# Engineering an antibody Fv against an ACAD9/ACADV-like domain

The target is the ACAD9/ACADV-like C-terminal domain-containing protein of a Verrucomicrobiota bacterium.

Target sequence: MPVQGDQLRGHARQLGHLIRRFNFAVNRALITYREPILDMQLVQERIANAAMDLFASTCVLSRLDGEIQFARRNGDAAAPDHSAANLFLRQSFRRIRGFLAGLTNNDDKSVLATADSCLVEPHS

Starting Fv, with the heavy chain (HC) and light chain (LC) each numbered sequentially: VH: EVQLVESGGGLVQPGGSLRLSCAASGFTSSFYSSHWVRQAPGKGLEWVASIVIFIGLTSYADSVKGRFTISADTSKNTAYLQMNSLRAEDTAVYYCARHVFSRGNRESFYFYFHYWGQGTLVTVSS VL: DIQMTQSPSSLSASVGDRVTITCRASQSIGNGLAWYQQKPGKAPKLLIYSASTLQSGVPSRFSGSRSGTDFTLTISSLQPEDFATYYCQQANLLTTFGQGTKVEIK

Here is the predicted structure of the unmutated complex.
């Protein structure tokens, strides 16, 4: 499994790195913010979305590892095509990186102020 | 039927250690968090520690940081609380609790304790 | 450190009374608040989450509301089974509980 094993090991290393970044970034955000982070819905959504993508990627990688081990134990040389799983993992990791970057570097205050300004009704 | 069962409580001297277990059964969700909440005799609820399963994100109350460690074994559907350097003020009933994450709409990262065990008593006394 | 100040610490009421319990957060927590009921010798039971959402199986006489950092649990018509201690919880990863409110029969 040199070719498949190399790609899976690469995904596993990247997933492990992203889990560590997530844990650090979330703890930092919950502890070190001076303003009420809990009323910042956009930040909460980024955390939730990153967590969901991390979970899904763990499940995909775990299932692929199990399929490779099963095929090896039964002498089956033809593992399933992993191209869809590899695409999912690349896209998932890109989304996670974006969500984590947005926890501290974002335009949320400006976006919320602009939205309030646009929603003001003349009579209210 | 969904159930959480704590075990491992007992009498221990100050400075000692105990390991609590929370065995879960009947749950179908694979994305959840496990929590420990304690209640000293005649007192209110105090959150102790949390772990988000698979990701391994942990958090601790200031009163237990450095002394207690939360962990989980997903293959046994069991969460653990390792309690070291125990003090008299750690005497309490220890509950495990679980939050199950929805897979539907995007949700805020809040932890509501949907499920609770019956509790296990830890007594720290000379 | 988000402090949850719950009041009153205890109250006496008769069956049929409207009961109101409040919790104030030391800073904004959005709707990230839950209410629990605990009877003597039993584990807590979730009543309300997200400030105002009733947990499945909880009677409709229970309701929750928010005004800024002030949160209220209301029991519209107290029943004999409602004599218990009630706790609020702010529900982030570094979660905290209020001190509790004991509801006693008059």
């Amino acid at each position: 499994m040199p070719v498949q094993g190399d790609q899976l090991r690469g995904h596993a290393r990247q997933l492990g790195h992203l889990i560590r970044r997530f844990n650090f970034a979330v703890n930092r955000a919950l502890i070190t913010y001076r303003e009420p982070i809990l009323d910042m819905q956009l930040v909460q959504e980024r955390i939730a979305n990153a967590a969901m993508d991390l979970f899904a990627s763990t499940c995909v990688l775990s299932r692929l590892d199990g399929e490779i081990q099963f095929a090896r134990r039964n002498g089956d040389a033809a593992a399933p095509d992993h191209s869809a799983a590899n695409l999912f993992l690349r896209q998932s990791f890109r989304r996670i990186r974006g969500f984590l970057a947005g926890l501290t570097n974002n335009d949320d205050k400006s976006v919320l102020a602009t939205a309030d300004s646009c929603l003001v009704e003349p009579h209210s | 039927e969904v159930q959480l069962v704590e075990s491992g409580g007992g009498l221990v001297q100050p400075g000692g250690s105990l390991r609590l277990s929370c065995a879960a059964s009947g749950f179908t969700s694979s994305f959840y968090s496990s929590h420990w909440v304690r209640q000293a005799p005649g007192k209110g609820l105090e959150w102790v520690a949390s772990i988000v399963i698979f990701i391994g994100l942990t958090s601790y109350a200031d009163s237990v940081k450095g002394r207690f460690t939360i962990s989980a074994d997903t293959s046994k559907n069991t969460a653990y609380l390792q309690m070291n350097s125990l003090r008299a003020e750690d005497t309490a009933v220890y509950y495990c609790a679980r939050h199950v994450f929805s897979r539907g709409n995007r949700e805020s990262f809040y932890f509501y304790f949907h499920y609770w065990g019956q509790g296990t008593l830890v007594t720290v006394s000379s | 450190d988000i402090q949850m100040t719950q009041s009153p610490s205890s109250l006496s009421a008769s069956v049929g009374d409207r009961v109101t319990i409040t919790c104030r957060a030391s800073q904004s927590i959005g709707n990230g608040l839950a209410w629990y009921q605990q009877k003597p010798g039993k584990a807590p039971k979730l009543l309300i989450y997200s400030a105002s959402t009733l947990q499945s199986g909880v009677p409709s006489r229970f309701s929750g509301s928010r005004s800024g950092t002030d949160f209220t649990l209301t029991i519209s018509s107290l029943q004999p089974e409602d004599f218990a201690t009630y706790y609020c919880q702010q529900a982030n990863l570094l979660t905290t509980f209020g001190q509790g409110t004991k509801v006693e029969i008059k």

All structures here are computer models, and every effect on binding is predicted from them rather than measured.

## The CDR3 loops and CDR-H1

The first variant, LC N92F, is computed to bind the target more tightly. LC Asn92, in CDR-L3, has no lasting partner, whereas the phenylalanine rests against target Ile37, Leu38 and Gln44. An aromatic ring is well suited to covering two aliphatic side chains, so burial of nonpolar surface is the likely benefit. Target Gln44 also exchanges a hydrogen bond with the HC Phe109 backbone for one with HC Tyr110, and the LC Asp1 backbone bonds to target Glu35, although this brings two negative charges close. This variant becomes the working design.

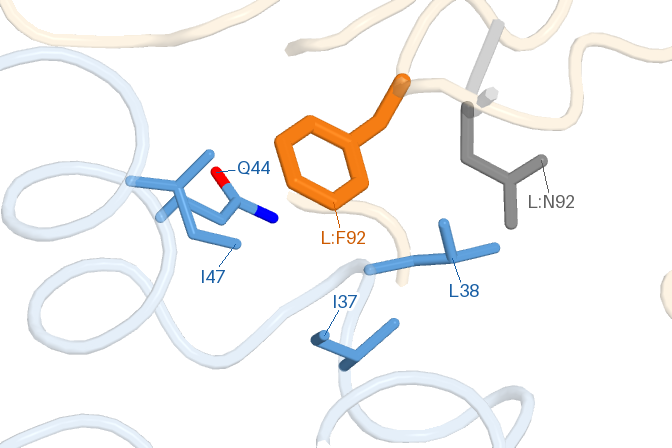
LC N92F beside target Ile37, Leu38, Gln44 and Ile47, with the old side chain in gray, the new one in orange and target residues in blue. Only one of the repeated predictions is pictured each time, with dashes for its possible hydrogen bonds; the text goes by what most predictions agree on, which may be fewer bonds.

The variant combining HC F31L and LC L94W is predicted to lose a great deal of affinity. HC Phe31, in CDR-H1, lies against target Ala51, Met52 and Phe55, while LC Leu94, in CDR-L3, makes no consistent contact. The variant cannot be placed reliably on the target, so its contacts are unknown. Either losing the ring or adding a bulky tryptophan could be responsible, and neither replacement is kept.

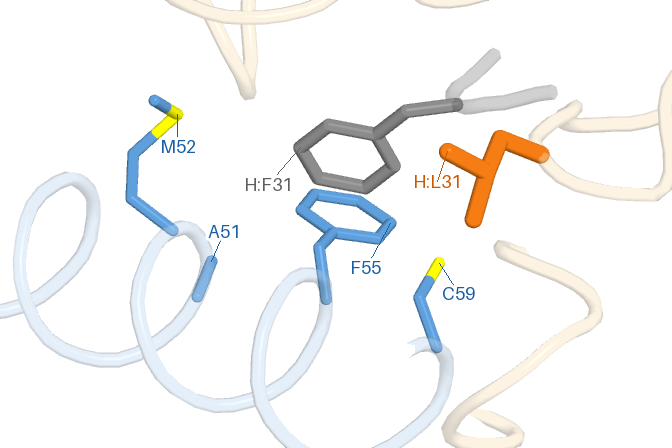
HC F31L with target Ala51, Met52, Phe55 and Cys59.

For the HC E107G variant, predicted affinity holds about steady. This CDR-H3 glutamate only grazes target Ala48, and glycine just brushes target Glu45, Ala48 and Asn49. The HC Leu57 backbone gains a hydrogen bond to target Asn23, without evident net benefit. The acidic side chain appears dispensable, but the working design stays as it is.

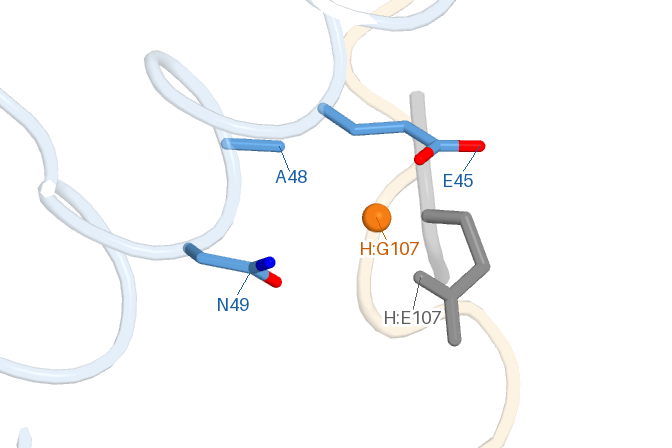
HC E107G with target Glu45, Ala48 and Asn49.

## CDR-H2 and CDR-L1

In the model, HC I55R together with HC Y110K seems to hurt binding severely. HC Ile55, in CDR-H2, nestles against target Phe22, Ala51 and Leu54, and its backbone hydrogen-bonds to target Asn23. HC Tyr110, in CDR-H3, bonds to target Gln44. No trustworthy arrangement emerges for the variant. Burying arginine among nonpolar residues would be costly, and lysine may not reproduce the tyrosine's bond, but the two effects cannot be separated. Both replacements are dropped.

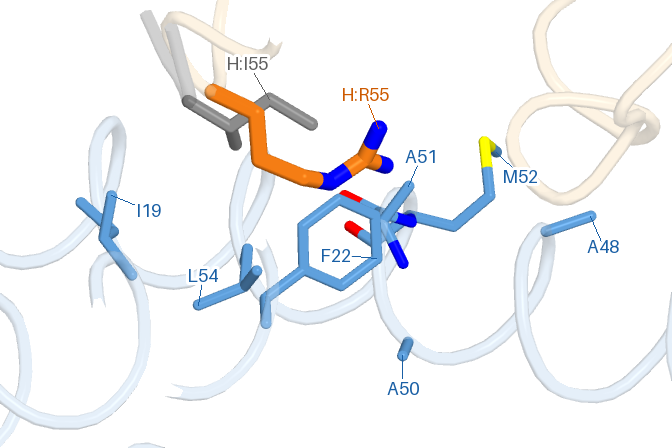
HC I55R, with the variant overlaid on the earlier design's pose, among target Ile19, Phe22, Ala48, Ala50, Ala51, Met52 and Leu54.

If HC G56N is engineered into the working design, the target is expected to find it a looser partner. Both glycine and asparagine only skim target Asn23, but the neighboring HC Leu57 stops packing against that residue. Glycine permits tight backbone turns, so a side chain here may disturb the shape of CDR-H2. The glycine stays.

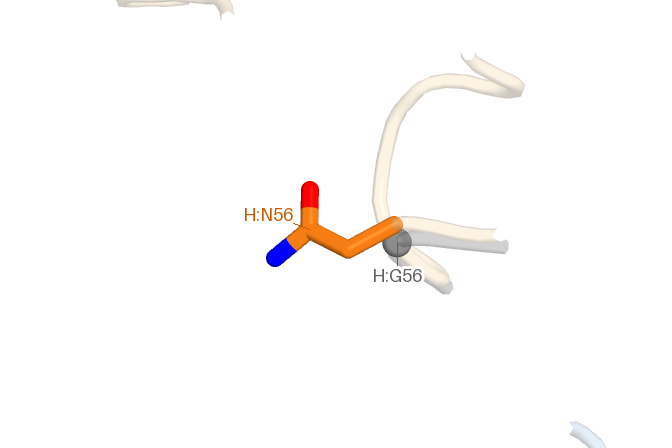
HC G56N, with no target residue near enough to be drawn.

Computation for HC I55L with LC Q27Y gives tighter binding. The leucine preserves the contacts with target Phe22, Ala51 and Leu54, along with the backbone bond to target Asn23. In CDR-L1, Gln27 touches target Glu35 and hydrogen-bonds to its backbone; tyrosine gives up that bond but spans target Glu35 and Pro36. Meanwhile HC Phe31 loses contact with target Ala51. A ring against proline is often favorable, and leucine may fit its nonpolar site better, but neither can be credited alone. Both enter the working design.

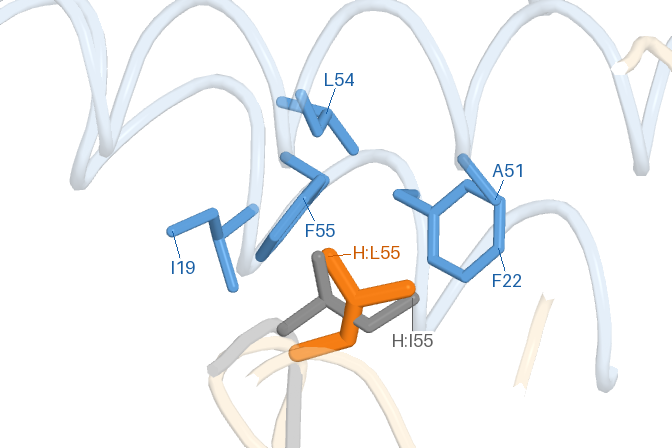
HC I55L with target Ile19, Phe22, Ala51, Leu54 and Phe55.

The variant carrying HC F31L and LC S28E is expected to lose affinity. Leucine at HC position 31 still meets target Phe55, as the phenylalanine does. LC Ser28, in CDR-L1, touches and hydrogen-bonds to target Asp39; glutamate keeps the contact but substitutes a nearby like charge for the bond. The LC Gly30 backbone also loses its bond to that aspartate. Repulsion is a plausible cause, although F31L, shared with an earlier unfavorable variant, may contribute. Neither is retained.

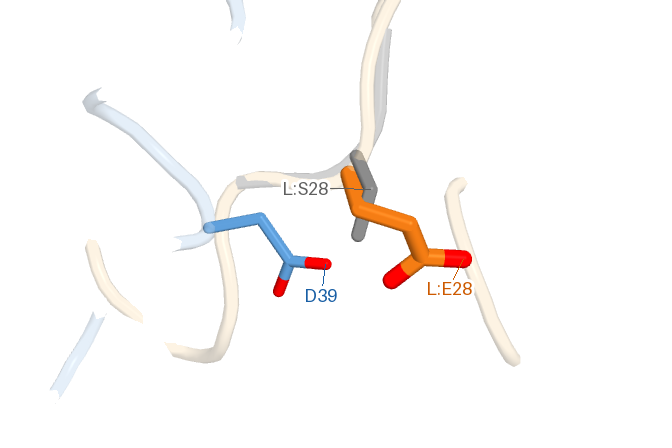
LC S28E beside target Asp39.

For the LC I29Q variant, modelled affinity is essentially unchanged. Glutamine leans on target Leu38 as isoleucine does, suggesting that this CDR-L1 contact does not require a wholly nonpolar side chain. HC Phe31 regains target Ala51 and HC Arg106 forms a salt bridge with target Glu45, while the bond from LC Gly30 to target Asp39 disappears. These shifts may offset one another, and the isoleucine remains.

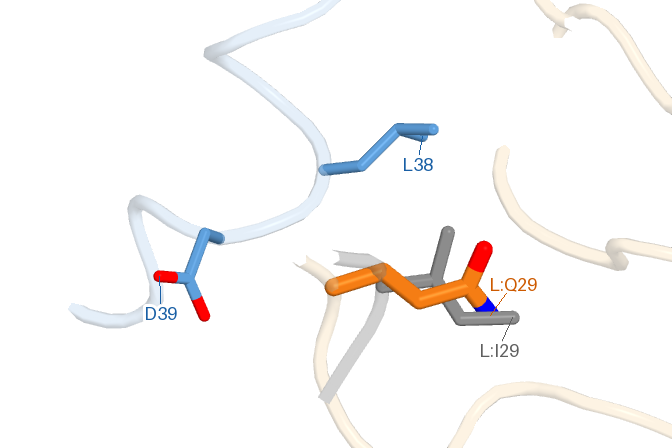
LC I29Q with target Leu38 and Asp39.

On calculation, HC L55F with HC L57F seems to hurt binding greatly. The new HC Phe55 retains the leucine's contacts with target Phe22, Ala51 and Leu54 and its backbone bond to target Asn23. HC Leu57 touches target Asn23 and Val26, but phenylalanine reaches only the valine. This modest change hardly explains so large an effect; one or both rings may be too bulky for the site. Both leucines stay.

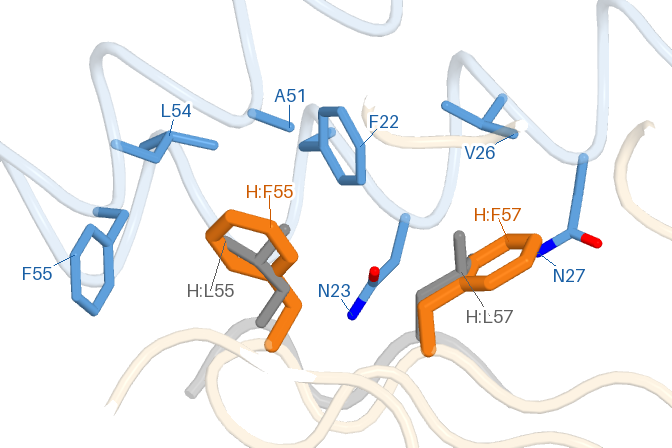
HC L55F and HC L57F with target Phe22, Asn23, Val26, Asn27, Ala51, Leu54 and Phe55.

## In and around CDR-L3 and CDR-H3

If LC I29Q and LC T95S are introduced together, the target is predicted to find the Fv much the same partner. The glutamine again maintains contact with target Leu38, and neither threonine nor serine at position 95 in CDR-L3 engages the target steadily. LC Ile2 trades its backbone bond to target Glu35 for packing, and LC Gly30 again loses its bond to target Asp39. The pair is not adopted.

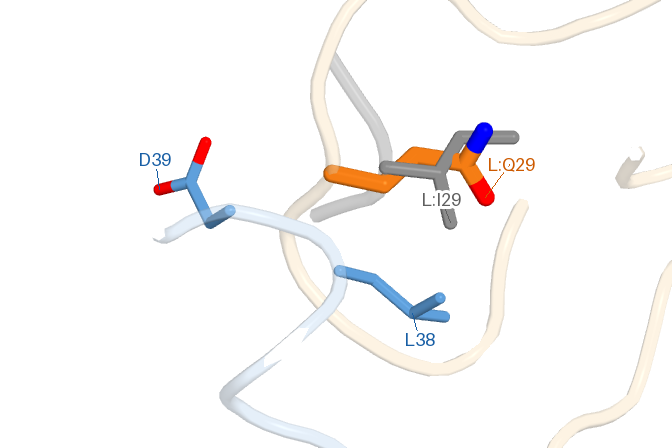
LC I29Q in the paired variant, with target Leu38 and Asp39.

Computed binding for LC T95S alone is practically unaltered. Neither side chain has a regular target partner, so the methyl group that distinguishes them probably matters little. The working design keeps threonine.

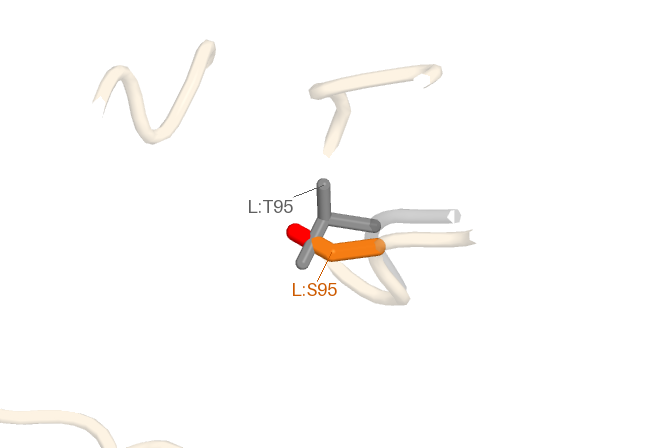
LC T95S, with no target residue within drawing distance.

The HC G104S variant is expected to keep roughly the affinity of the working design. This CDR-H3 position makes no sustained contact before or after, and the loop apparently has room for a small side chain. The replacement is set aside.

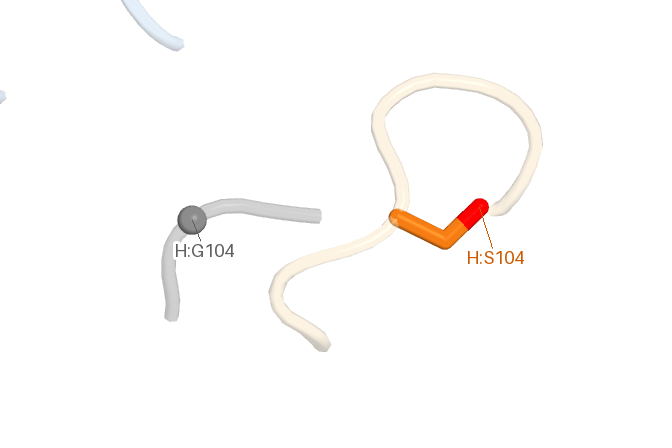
HC G104S, with the old binder overlaid on the new pose and no target residue close enough to show.

For the LC F92E variant, predicted affinity declines sharply. The ring that covers target Ile37, Leu38 and Gln44 is gone, and no dependable bound structure results. A carboxylate is probably a poor match for this largely nonpolar patch, especially with target Asp39 nearby. The result agrees with the earlier benefit of N92F, and phenylalanine is retained.

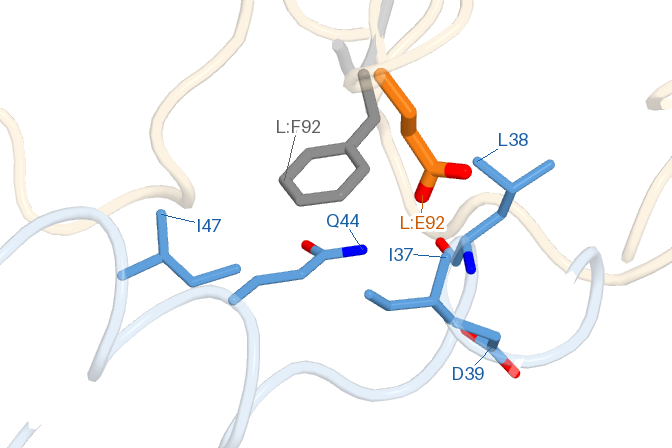
LC F92E, with the variant overlaid on the earlier design's pose, beside target Ile37, Leu38, Asp39, Gln44 and Ile47.

As modelled, HC H99S seems neutral for binding. Neither histidine nor serine at this position near the base of CDR-H3 has a persistent target contact, which may explain the tolerance. The histidine stays.

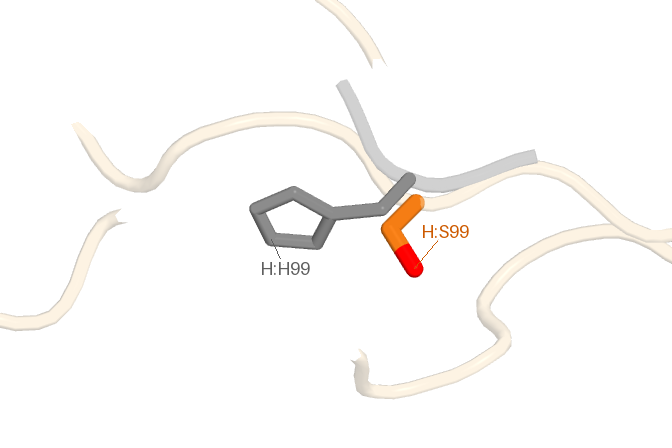
HC H99S, with no target residue near enough to appear.

## The HC and LC flanks

If HC I53S is built into the working design, the target is predicted to find it a tighter partner. Neither residue at this CDR-H2 position contacts the target steadily. However, HC Leu55 now reaches target Ile19, and HC Ser108 settles against target Ala48. The benefit is therefore probably indirect, with a smaller, polar side chain letting the loops sit more closely. The serine joins the working design.

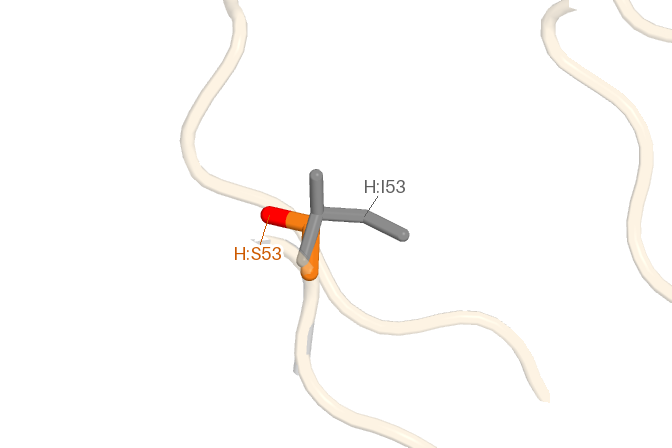
HC I53S, with no target residue close enough to be drawn.

Computation for HC G104S with LC I29Q gives about the same binding. HC position 104 still has no steady partner, and LC position 29 still meets target Leu38. LC Ile2 gains packing against target Glu35, while LC Gly30 exchanges its bond to target Asp39 for one with the backbone of target Leu38. Two individually neutral replacements thus remain neutral together, and neither is carried forward.

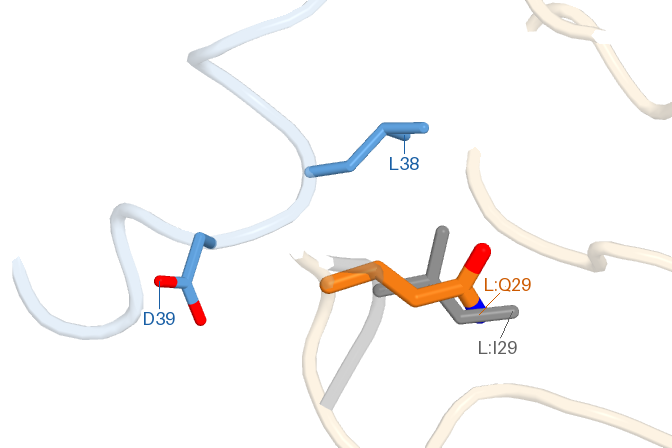
LC I29Q in this combination, beside target Leu38 and Asp39.

## The complete interface

The best design carries HC I53S, HC I55L, LC Q27Y and LC N92F. It is predicted to bind far better than the starting Fv, and its interface is modelled with confidence.

Final sequence: VH: EVQLVESGGGLVQPGGSLRLSCAASGFTSSFYSSHWVRQAPGKGLEWVASIVSFLGLTSYADSVKGRFTISADTSKNTAYLQMNSLRAEDTAVYYCARHVFSRGNRESFYFYFHYWGQGTLVTVSS VL: DIQMTQSPSSLSASVGDRVTITCRASYSIGNGLAWYQQKPGKAPKLLIYSASTLQSGVPSRFSGSRSGTDFTLTISSLQPEDFATYYCQQAFLLTTFGQGTKVEIK

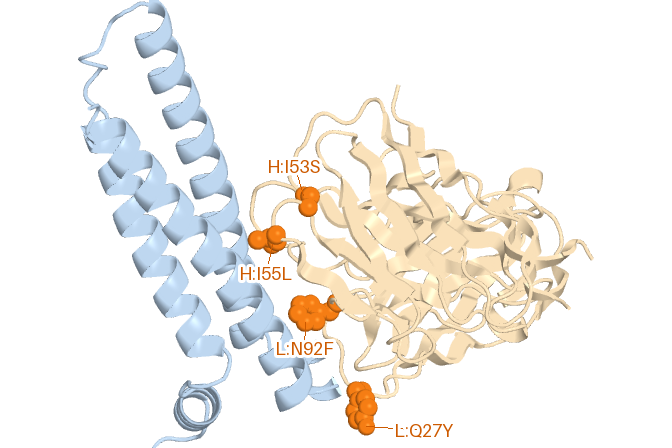
The final complex, with the target in pale blue, the binder in pale orange and side chains that differ from the start as orange spheres.

The predictions favor nonpolar cover for two patches on the target's helices. On one, HC Leu55 meets target Ile19, Phe22 and Leu54, while HC Leu57 meets target Asn23 and Val26. Aromatic residues surround them: HC Phe31 and HC Phe54 share target Phe55, and HC Phe109 covers target Phe22, Ile47 and Ala51. On the other patch, around target Ile37 and Leu38, LC Phe92 is the best-supported choice, outperforming both asparagine and glutamate. LC Tyr27 lies against target Glu35, though its benefit is seen only together with HC Leu55.

Hydrogen bonds complete the modelled interface: LC Ser28 and the LC Gly30 backbone to target Asp39, HC Tyr110 to target Gln44, and HC Asn105 to target Asn49. Small residues are favored within CDR-H2, namely serine at HC position 53 and glycine at 56, even though they make little or no contact themselves.

The predictions argue against an acidic residue at LC position 92 and against enlarging both CDR-H2 leucines to phenylalanine. With less certainty, because the evidence comes from paired replacements, they also discourage positive charge at HC positions 55 and 110, an acid facing target Asp39, tryptophan at LC position 94 and removal of the HC Phe31 ring.